Nanobody replacements against a bacterial DUF433 domain-containing protein

A lysine on one helix of the target, a bacterial DUF433 domain-containing protein, is touched by all three CDR loops of the starting nanobody. Everything here, structures and outcomes alike, is computed from a structural model, so it is plausible but has not been measured.

Target sequence: MTQAAIKTLHPHIDARADYCGGHPIITGTKFPVHSVVNYVLRQGLSPEELVKEFSHLTLAQVYDALSYYYDHKEEIDRELDESTEDKLRAAKHI

Starting nanobody: EVQLLESGGGLVQPGGSLRLSCAASGFFYGDSLLSWVRQAPGKGPEWVSGIFRFGSNAYYADSVKGRFTISRDNSKNTLYLQMNSLRAEDTAVYYCARFDFDYYNNYTEYRGQGTLVTVSS

The predicted pose of the binder on its target:
């Protein structure tokens, strides 16, 4: 057991600055926390519906991502806004 | 399968108004940007306006801000474009378009067959 193994409040979330552009993701995937927030809180899917659609995810992971969001709301809201702007930029440059 | 069918085009005088409709179908559990794209004869396509399927904000190209209004009715899977104060430069084929973004922000564009709007005296 290493002394560098620091536990977080969100065991299913990987928030390393040097991976996936520094965006928080579900551990073992590249599924961003902000995408969980978008599907569940903006589009209205239940966590159960989300895992049915993305069967590689678990309810524990989805609920941990939502918990992470409420602990890091300003950061994740900013990432959602940036993702939205990227989508609009792509559409404008067709 | 995604299907997009536009209607409401026609001939209108400068300063006039038209309302375009798009019947949309096909399911996607991603983030869909529902849009109007126009193409004038001999020109490249121009994105005009968009609204996310579940979003509250509407987005516009600078060339149409204040004159065009996009809206949707999710219960009828229908997208609308209200065009007011039309100008000759608005003459184009108007396409209903759908940009389906996955959770990595990769996208697929779907586009209908278009409806012709002619603004002429």
């Amino acid at each position: 057991m290493t002394q560098a193994a620091i536990k977080t409040l969100h065991p299913h979330i990987d928030a390393r600055a040097d991976y996936c552009g520094g965006h928080p993701i579900i551990t073992g995937t590249k599924f961003p926390v902000h995408s969980v927030v978008n599907y569940v809180l903006r589009q209205g899917l239940s966590p159960e519906e989300l895992v049915k659609e993305f069967s590689h995810l678990t309810l524990a992971q989805v609920y941990d991502a939502l918990s992470y969001y409420y602990d890091h709301k300003e950061e994740i809201d900013r990432e959602l806004d940036e993702s939205t702007e990227d989508k609009l930029r792509a559409a404008k440059h067709i | 399968e995604v299907q997009l069918l536009e209607s409401g085009g026609g001939l209108v005088q400068p300063g006039g108004s038209l309302r375009l409709s798009c019947a949309a179908s096909g399911f996607f559990y991603g983030d869909s940007l529902l849009s109007w794209v126009r193409q004038a004869p001999g020109k490249g396509p121009e994105w005009v306006s968009g609204i996310f399927r579940f979003g509250s904000n509407a987005y516009y190209a600078d060339s149409v801000k204040g004159r065009f209004t996009i809206s949707r009715d999710n219960s009828k899977n229908t997208l609308y474009l209200q065009m007011n104060s039309l100008r000759a430069e608005d003459t184009a084929v108007y396409y209903c378009a759908r940009f389906d973004f996955d959770y990595y922000n990769n996208y697929t564009e779907y586009r209908g067959q278009g409806t012709l709007v002619t603004v002429s005296s």

Numbering runs sequentially along each chain and follows no antibody scheme. The lysine is target K87, which forms a salt bridge with binder D31 and lies against binder F52, F101 and N105. Target L88, A91 and I94 continue the site as a nonpolar strip, while binder Y103 and Y104 reach a patch around target F31. The starting nanobody is the first working design.

Trial 1. F54Y+Y103V ranks about level with the working design, which stays. In CDR2, tyrosine leans on target Q43 as phenylalanine did. In CDR3, valine keeps target F31 and F54 and touches S35 and Y39, but gives up P32 and the backbone hydrogen bond to S35. These changes may offset one another, though the pair cannot be separated here.

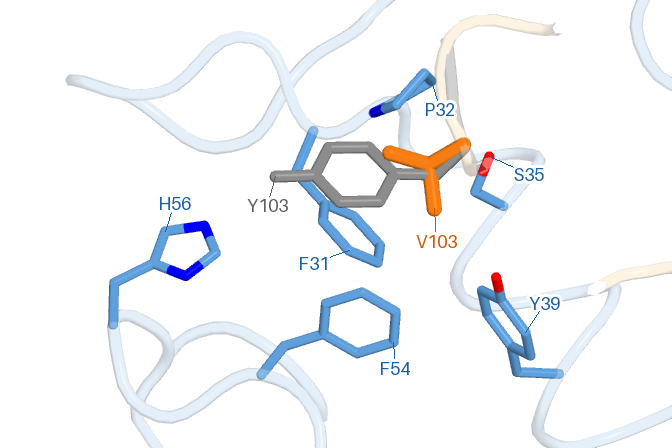
Y103V, with the old side chain in gray, the new one in orange, and target F31, P32, S35, Y39, F54 and H56 in blue. Dashes in these pictures mark polar contacts in a single prediction; the text follows the consensus of the predictions, so the two can differ.

Trial 2. G55E+Y103P ranks better, and both replacements are carried forward. Proline keeps target F31, F54 and the backbone hydrogen bond to S35, trading P32 for Y39, while neighboring binder Y104 gains target F31 and P32. Proline restricts the backbone and may settle CDR3 onto this patch. E55 in CDR2 only grazes target N38 and R42, where glycine had no steady partner, but this trial cannot divide the credit.

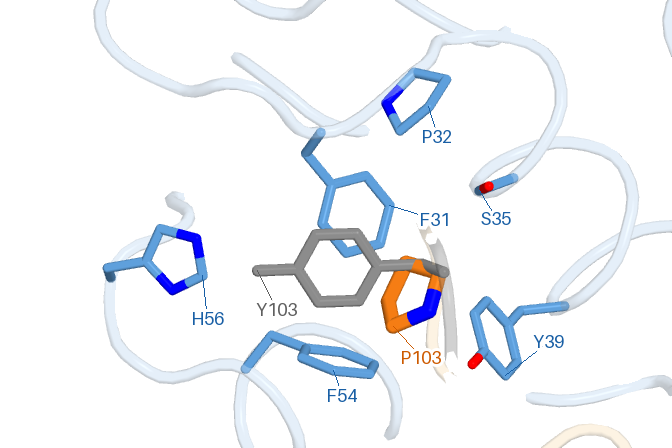
Y103P beside target F31, P32, S35, Y39 and F54.

Trial 3. E55D makes no appreciable difference, and glutamate stays. The shorter acid loses the glancing approach to target N38 and R42, which suggests that it contributes little.

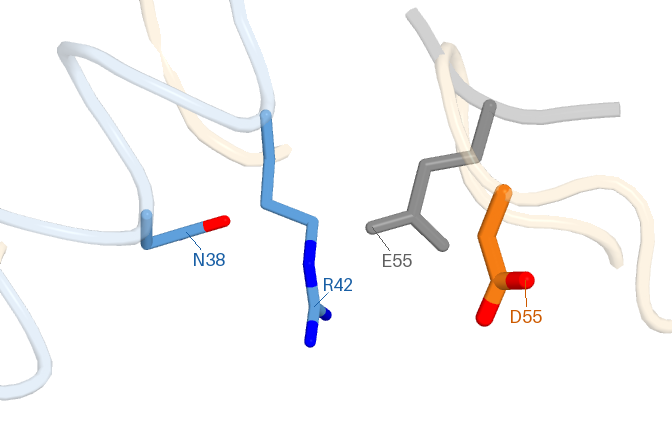
E55D with target N38 and R42.

Trial 4. Y104S underperforms in silico and is dropped. The CDR3 tyrosine covers target K30, F31 and P32, whereas serine finds no steady contact. A broad ring suits the nonpolar faces of phenylalanine and proline and the hydrocarbon stem of lysine, and serine is probably too small to reach them.

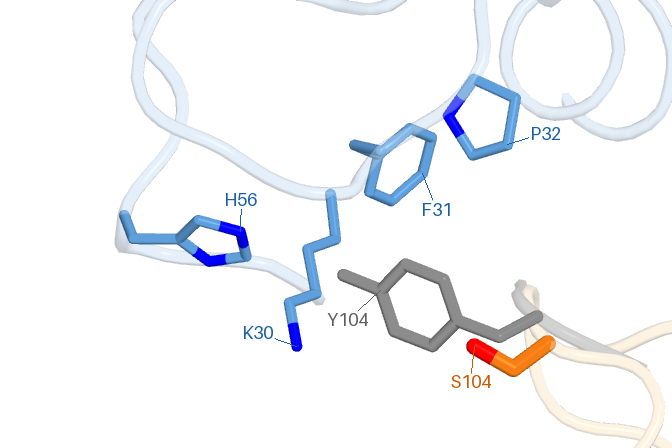
Y104S next to target K30, F31, P32 and H56.

Trial 5. L33E gives a poorer predicted binder, so leucine remains. This CDR1 leucine rests against target L88, while glutamate merely brushes L88 and A91. Binder W47 also loses target A91, although binder E55 gains a hydrogen bond to target T84. The likely cost is exchanging a hydrophobic contact for a charge beside the nonpolar strip.

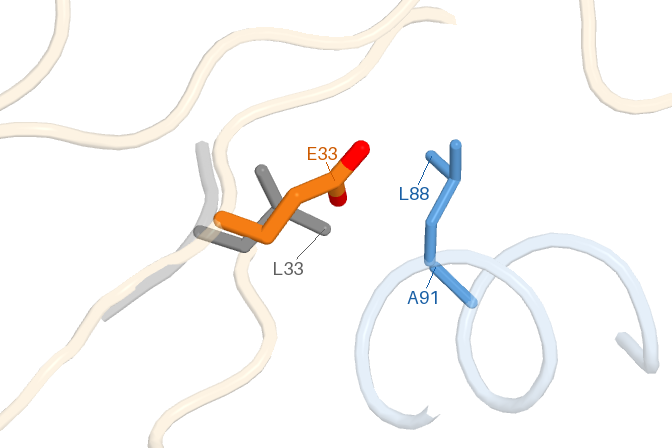
L33E facing target L88 and A91.

Trial 6. F54R ranks higher and joins the working design. Both side chains lie against target Q43 from CDR2, so the contacts do not explain the gain. A flexible side chain may fit this polar spot more easily than a rigid ring.

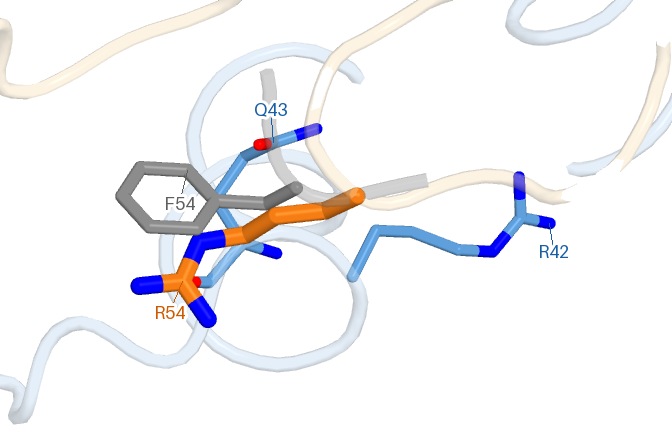
F54R near target R42 and Q43.

Trial 7. E109Y outperforms the working design in silico and is kept. Glutamate, near the end of CDR3, hardly reaches target I94, but tyrosine settles against it. An aromatic face is a natural partner for isoleucine and probably improves coverage of the nonpolar strip. Elsewhere, binder D31 gains close contact with target Q43.

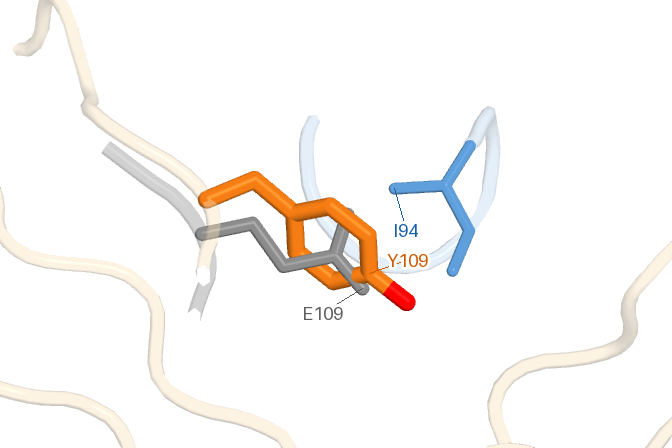
E109Y alongside target I94.

Trial 8. F101V ranks far worse and is discarded. Valine still touches target K87, so the explanation may lie further along CDR3: binder P103 loses its backbone hydrogen bond to target S35, and binder Y104 leaves target P32. Binder D31 also eases away from target Q43. New contacts from binder F99 to target A90 and from binder Y104 to target H56 do not compensate. The phenylalanine may brace the loop as well as covering the lysine stem.

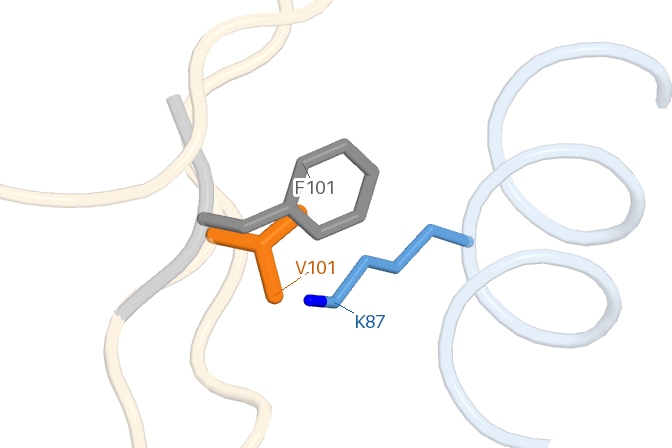
F101V beside target K87.

Trial 9. Y29H+F99N ranks lower, and neither replacement is kept. In CDR1, histidine adds a hydrogen bond to target E53 but lacks the contact that tyrosine now makes with target F54. In CDR3, asparagine holds target A91 but loses I94, and binder W47 comes off target L88. Lost nonpolar contact is a plausible cause, though either replacement could be responsible.

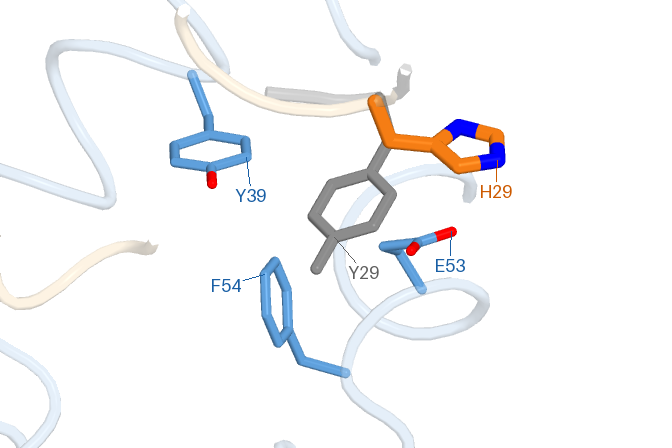
Y29H with target Y39, E53 and F54.

Trial 10. D31F is a poorer predicted binder, and aspartate stays. In the working design this CDR1 residue hydrogen bonds to target N38 and Q43 and pairs with the charge of K87. Phenylalanine sits against N38 and Q43, but its ring can replace none of those polar bonds, which probably explains the decline. Binder N105 gains a hydrogen bond to target K87, while binder R54 loses one to the target Q43 backbone and binder Y29 leaves target F54.

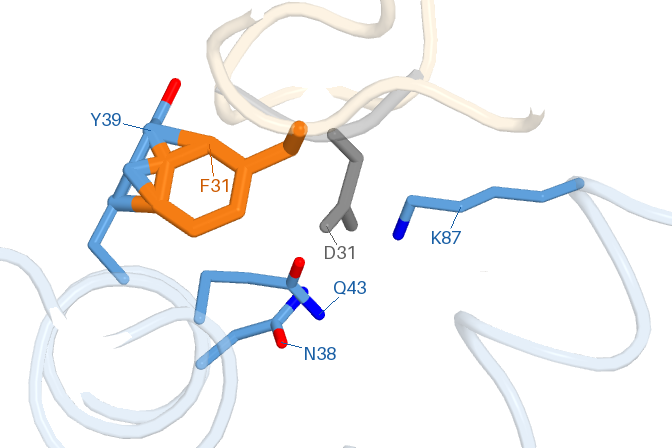
D31F among target N38, Y39, Q43 and K87.

Trial 11. R54I leaves the ranking essentially unchanged, so arginine stays. Isoleucine still touches target Q43 without arginine's hydrogen bond to its backbone, and binder R53 picks up a hydrogen bond to Q43. A positive charge at binder position 54 appears dispensable.

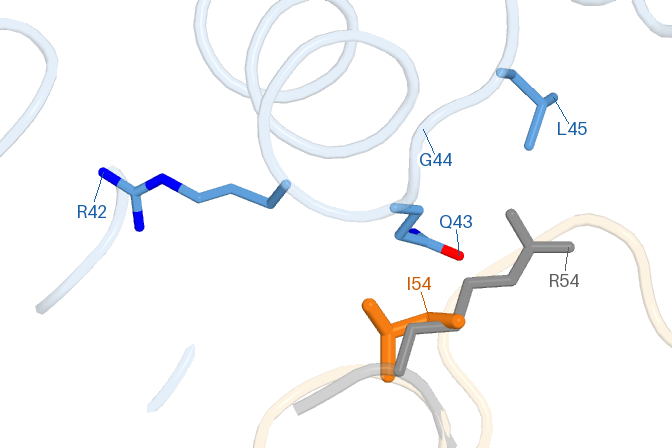
R54I near target R42, Q43, G44 and L45.

Trial 12. R54F ranks worse and is not kept, in agreement with trial 6. The ring retains target Q43 but loses the backbone hydrogen bond, and binder D31 shifts its close contact from target Q43 to K87. Isoleucine shows these changes without penalty, so the ring's shape, or the absence of the compensating bond from binder R53, may matter.

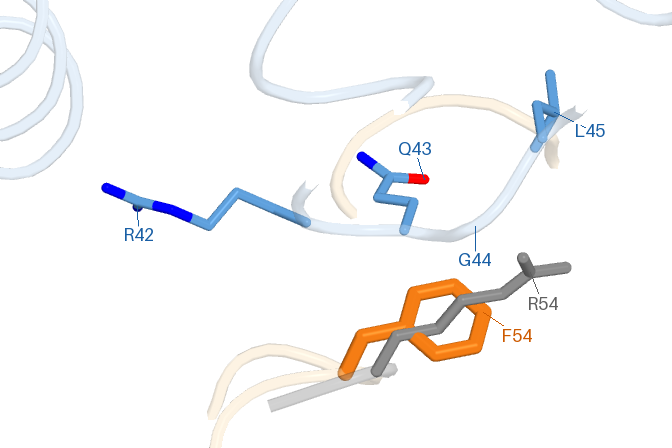
R54F near target R42, Q43, G44 and L45.

Trial 13. R54T performs on a par with the working design, which is retained. Threonine both touches and hydrogen bonds to target Q43, so a short polar side chain can apparently stand in for arginine. Binder R53 again bonds to Q43.

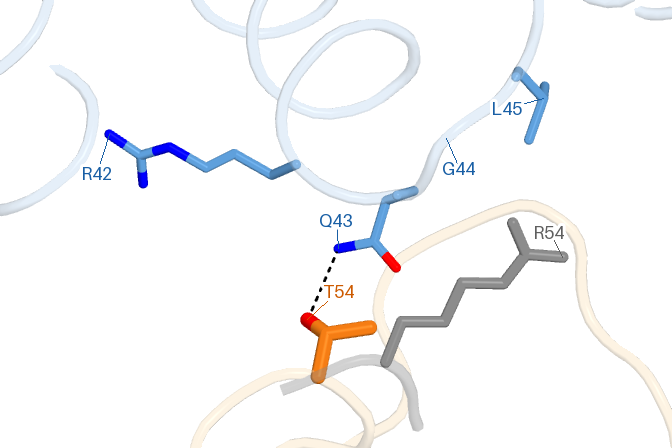
R54T beside target R42, Q43, G44 and L45.

Trial 14. R54F+P103Y ranks far lower and is discarded. Phenylalanine meets target R42 and Q43 without arginine's hydrogen bond. Tyrosine exchanges target Y39 for P32 and loses the backbone bond to S35. Binder D31 also lets go of target Q43, although the binder G30 backbone gains a bond there. Since R54F alone costs less, proline at 103 seems to make its own contribution, at least in this background.

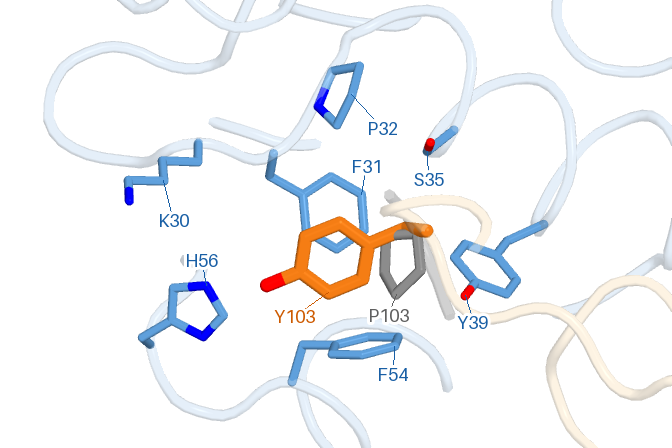
P103Y with target F31, P32, S35, Y39 and F54.

Trial 15. R54N ranks about the same, and arginine remains. Asparagine lies against target Q43 and hydrogen bonds to it, much as threonine does. Binder Y29 loses target F54 and binder W47 loses target L88, suggesting that neither contact is decisive.

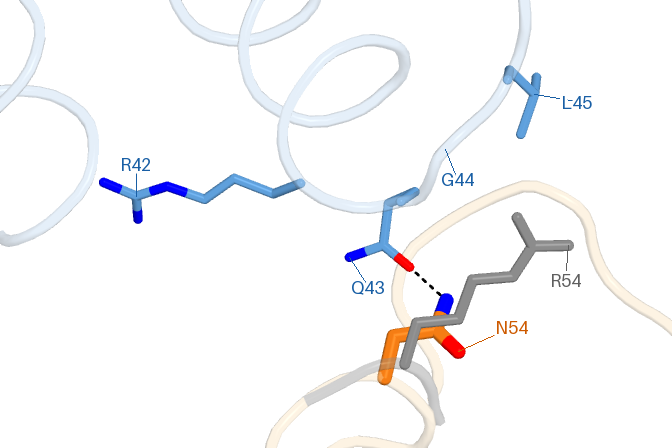
R54N next to target R42, Q43, G44 and L45.

Trial 16. P103W underperforms in silico, so proline stays. Tryptophan keeps target F31, F54 and the backbone bond to S35, and spreads onto K30 and P32 while losing Y39. Binder Y104 comes off target P32, and binder R54 loses its bond to target Q43. The large ring may compete with Y104 for surface that compact proline leaves free.

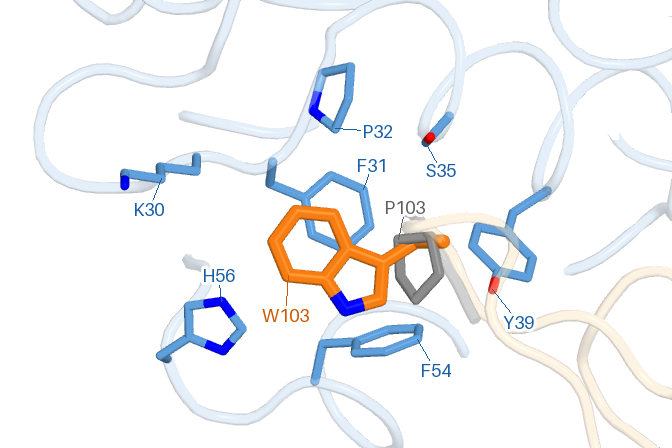
P103W among target K30, F31, P32, S35, Y39 and F54.

Trial 17. Y104E ranks worse and is dropped. Glutamate stays against target K30, but forms no salt bridge and gives up F31 and P32. Together with the serine result, this suggests that the position depends on covering nonpolar surface, despite the nearby lysine.

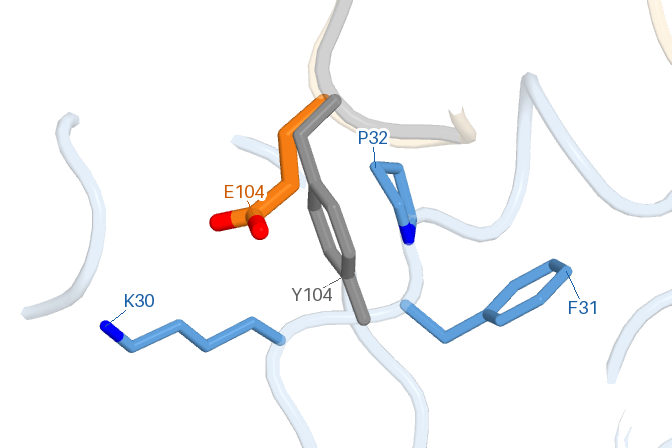
Y104E facing target K30, F31 and P32.

Trial 18. R54Q roughly ties with the working design and is not adopted. Glutamine touches target Q43 with no hydrogen bond and no new help from binder R53. The bond therefore seems optional, and the gain in trial 6 is most simply read as the benefit of removing phenylalanine.

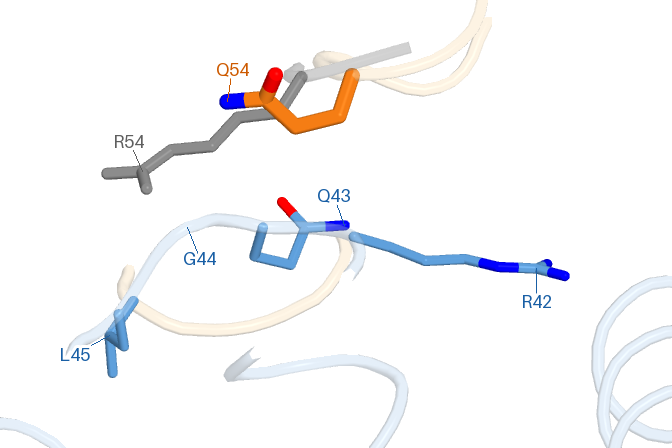
R54Q with target R42, Q43, G44 and L45.

Trial 19. G30V ranks neither clearly higher nor lower, and glycine stays. Valine in CDR1 nestles against target Y39 and L45, where glycine only skims Y39, and binder D31 and E55 gain contacts with target Y39 and Q43, respectively. However, binder Y29 loses target E53 and F54, and binder D31 loses its hydrogen bond to Q43. The gains and losses may cancel.

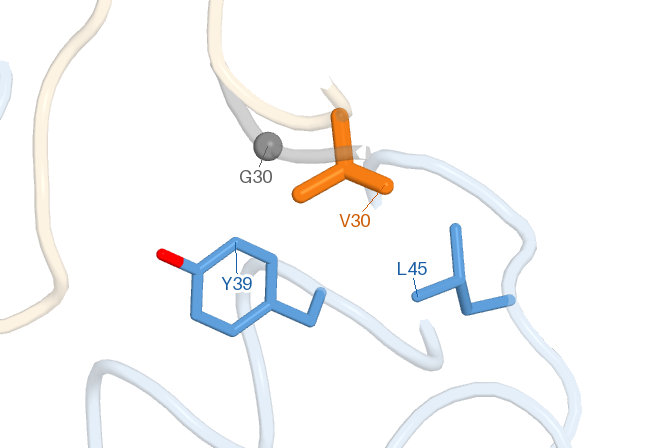
G30V beside target Y39 and L45.

The best design overall is the working design from trial 7, which carries F54R+G55E+Y103P+E109Y. It ranks far better than the start, and its interface is predicted with confidence.

Final sequence: EVQLLESGGGLVQPGGSLRLSCAASGFFYGDSLLSWVRQAPGKGPEWVSGIFRRESNAYYADSVKGRFTISRDNSKNTLYLQMNSLRAEDTAVYYCARFDFDPYNNYTYYRGQGTLVTVSS

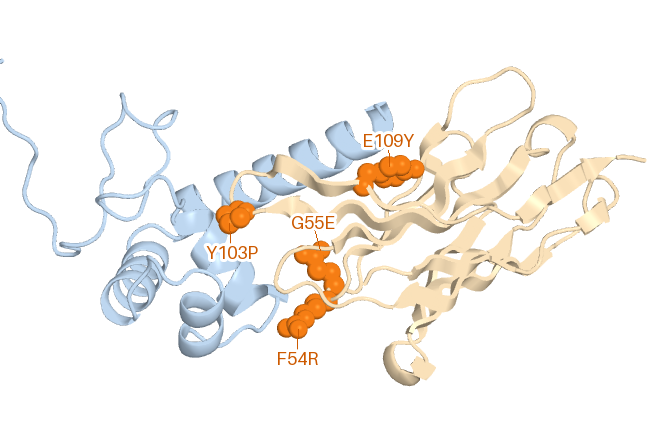
The whole final complex, with the target in pale blue, the binder in pale orange and the side chains that differ from the start as orange spheres.

Around target K87, the predictions favor a polar partner and an aromatic one. Binder D31 supplies the salt bridge and hydrogen bonds to target N38 and Q43, while binder F101 lies against the lysine, accompanied by F52 and N105. On the patch around target F31, they favor compact proline at binder position 103, with its backbone bonded to target S35, followed by a tyrosine ring at 104.

Along target L88, A91 and I94, the predictions favor hydrophobic cover from binder L33 and Y109. Binder F99 lies here too but is changed only as part of a pair, and binder V37, W47 and Y59 make contacts that go untested. Binder position 54 accepts arginine, isoleucine, threonine, asparagine or glutamine, and position 55 takes either acid. For predicted affinity, the binder residues to avoid are phenylalanine at 31 or 54, glutamate at 33 or 109, valine at 101, bulky aromatics at 103, and serine or glutamate at 104.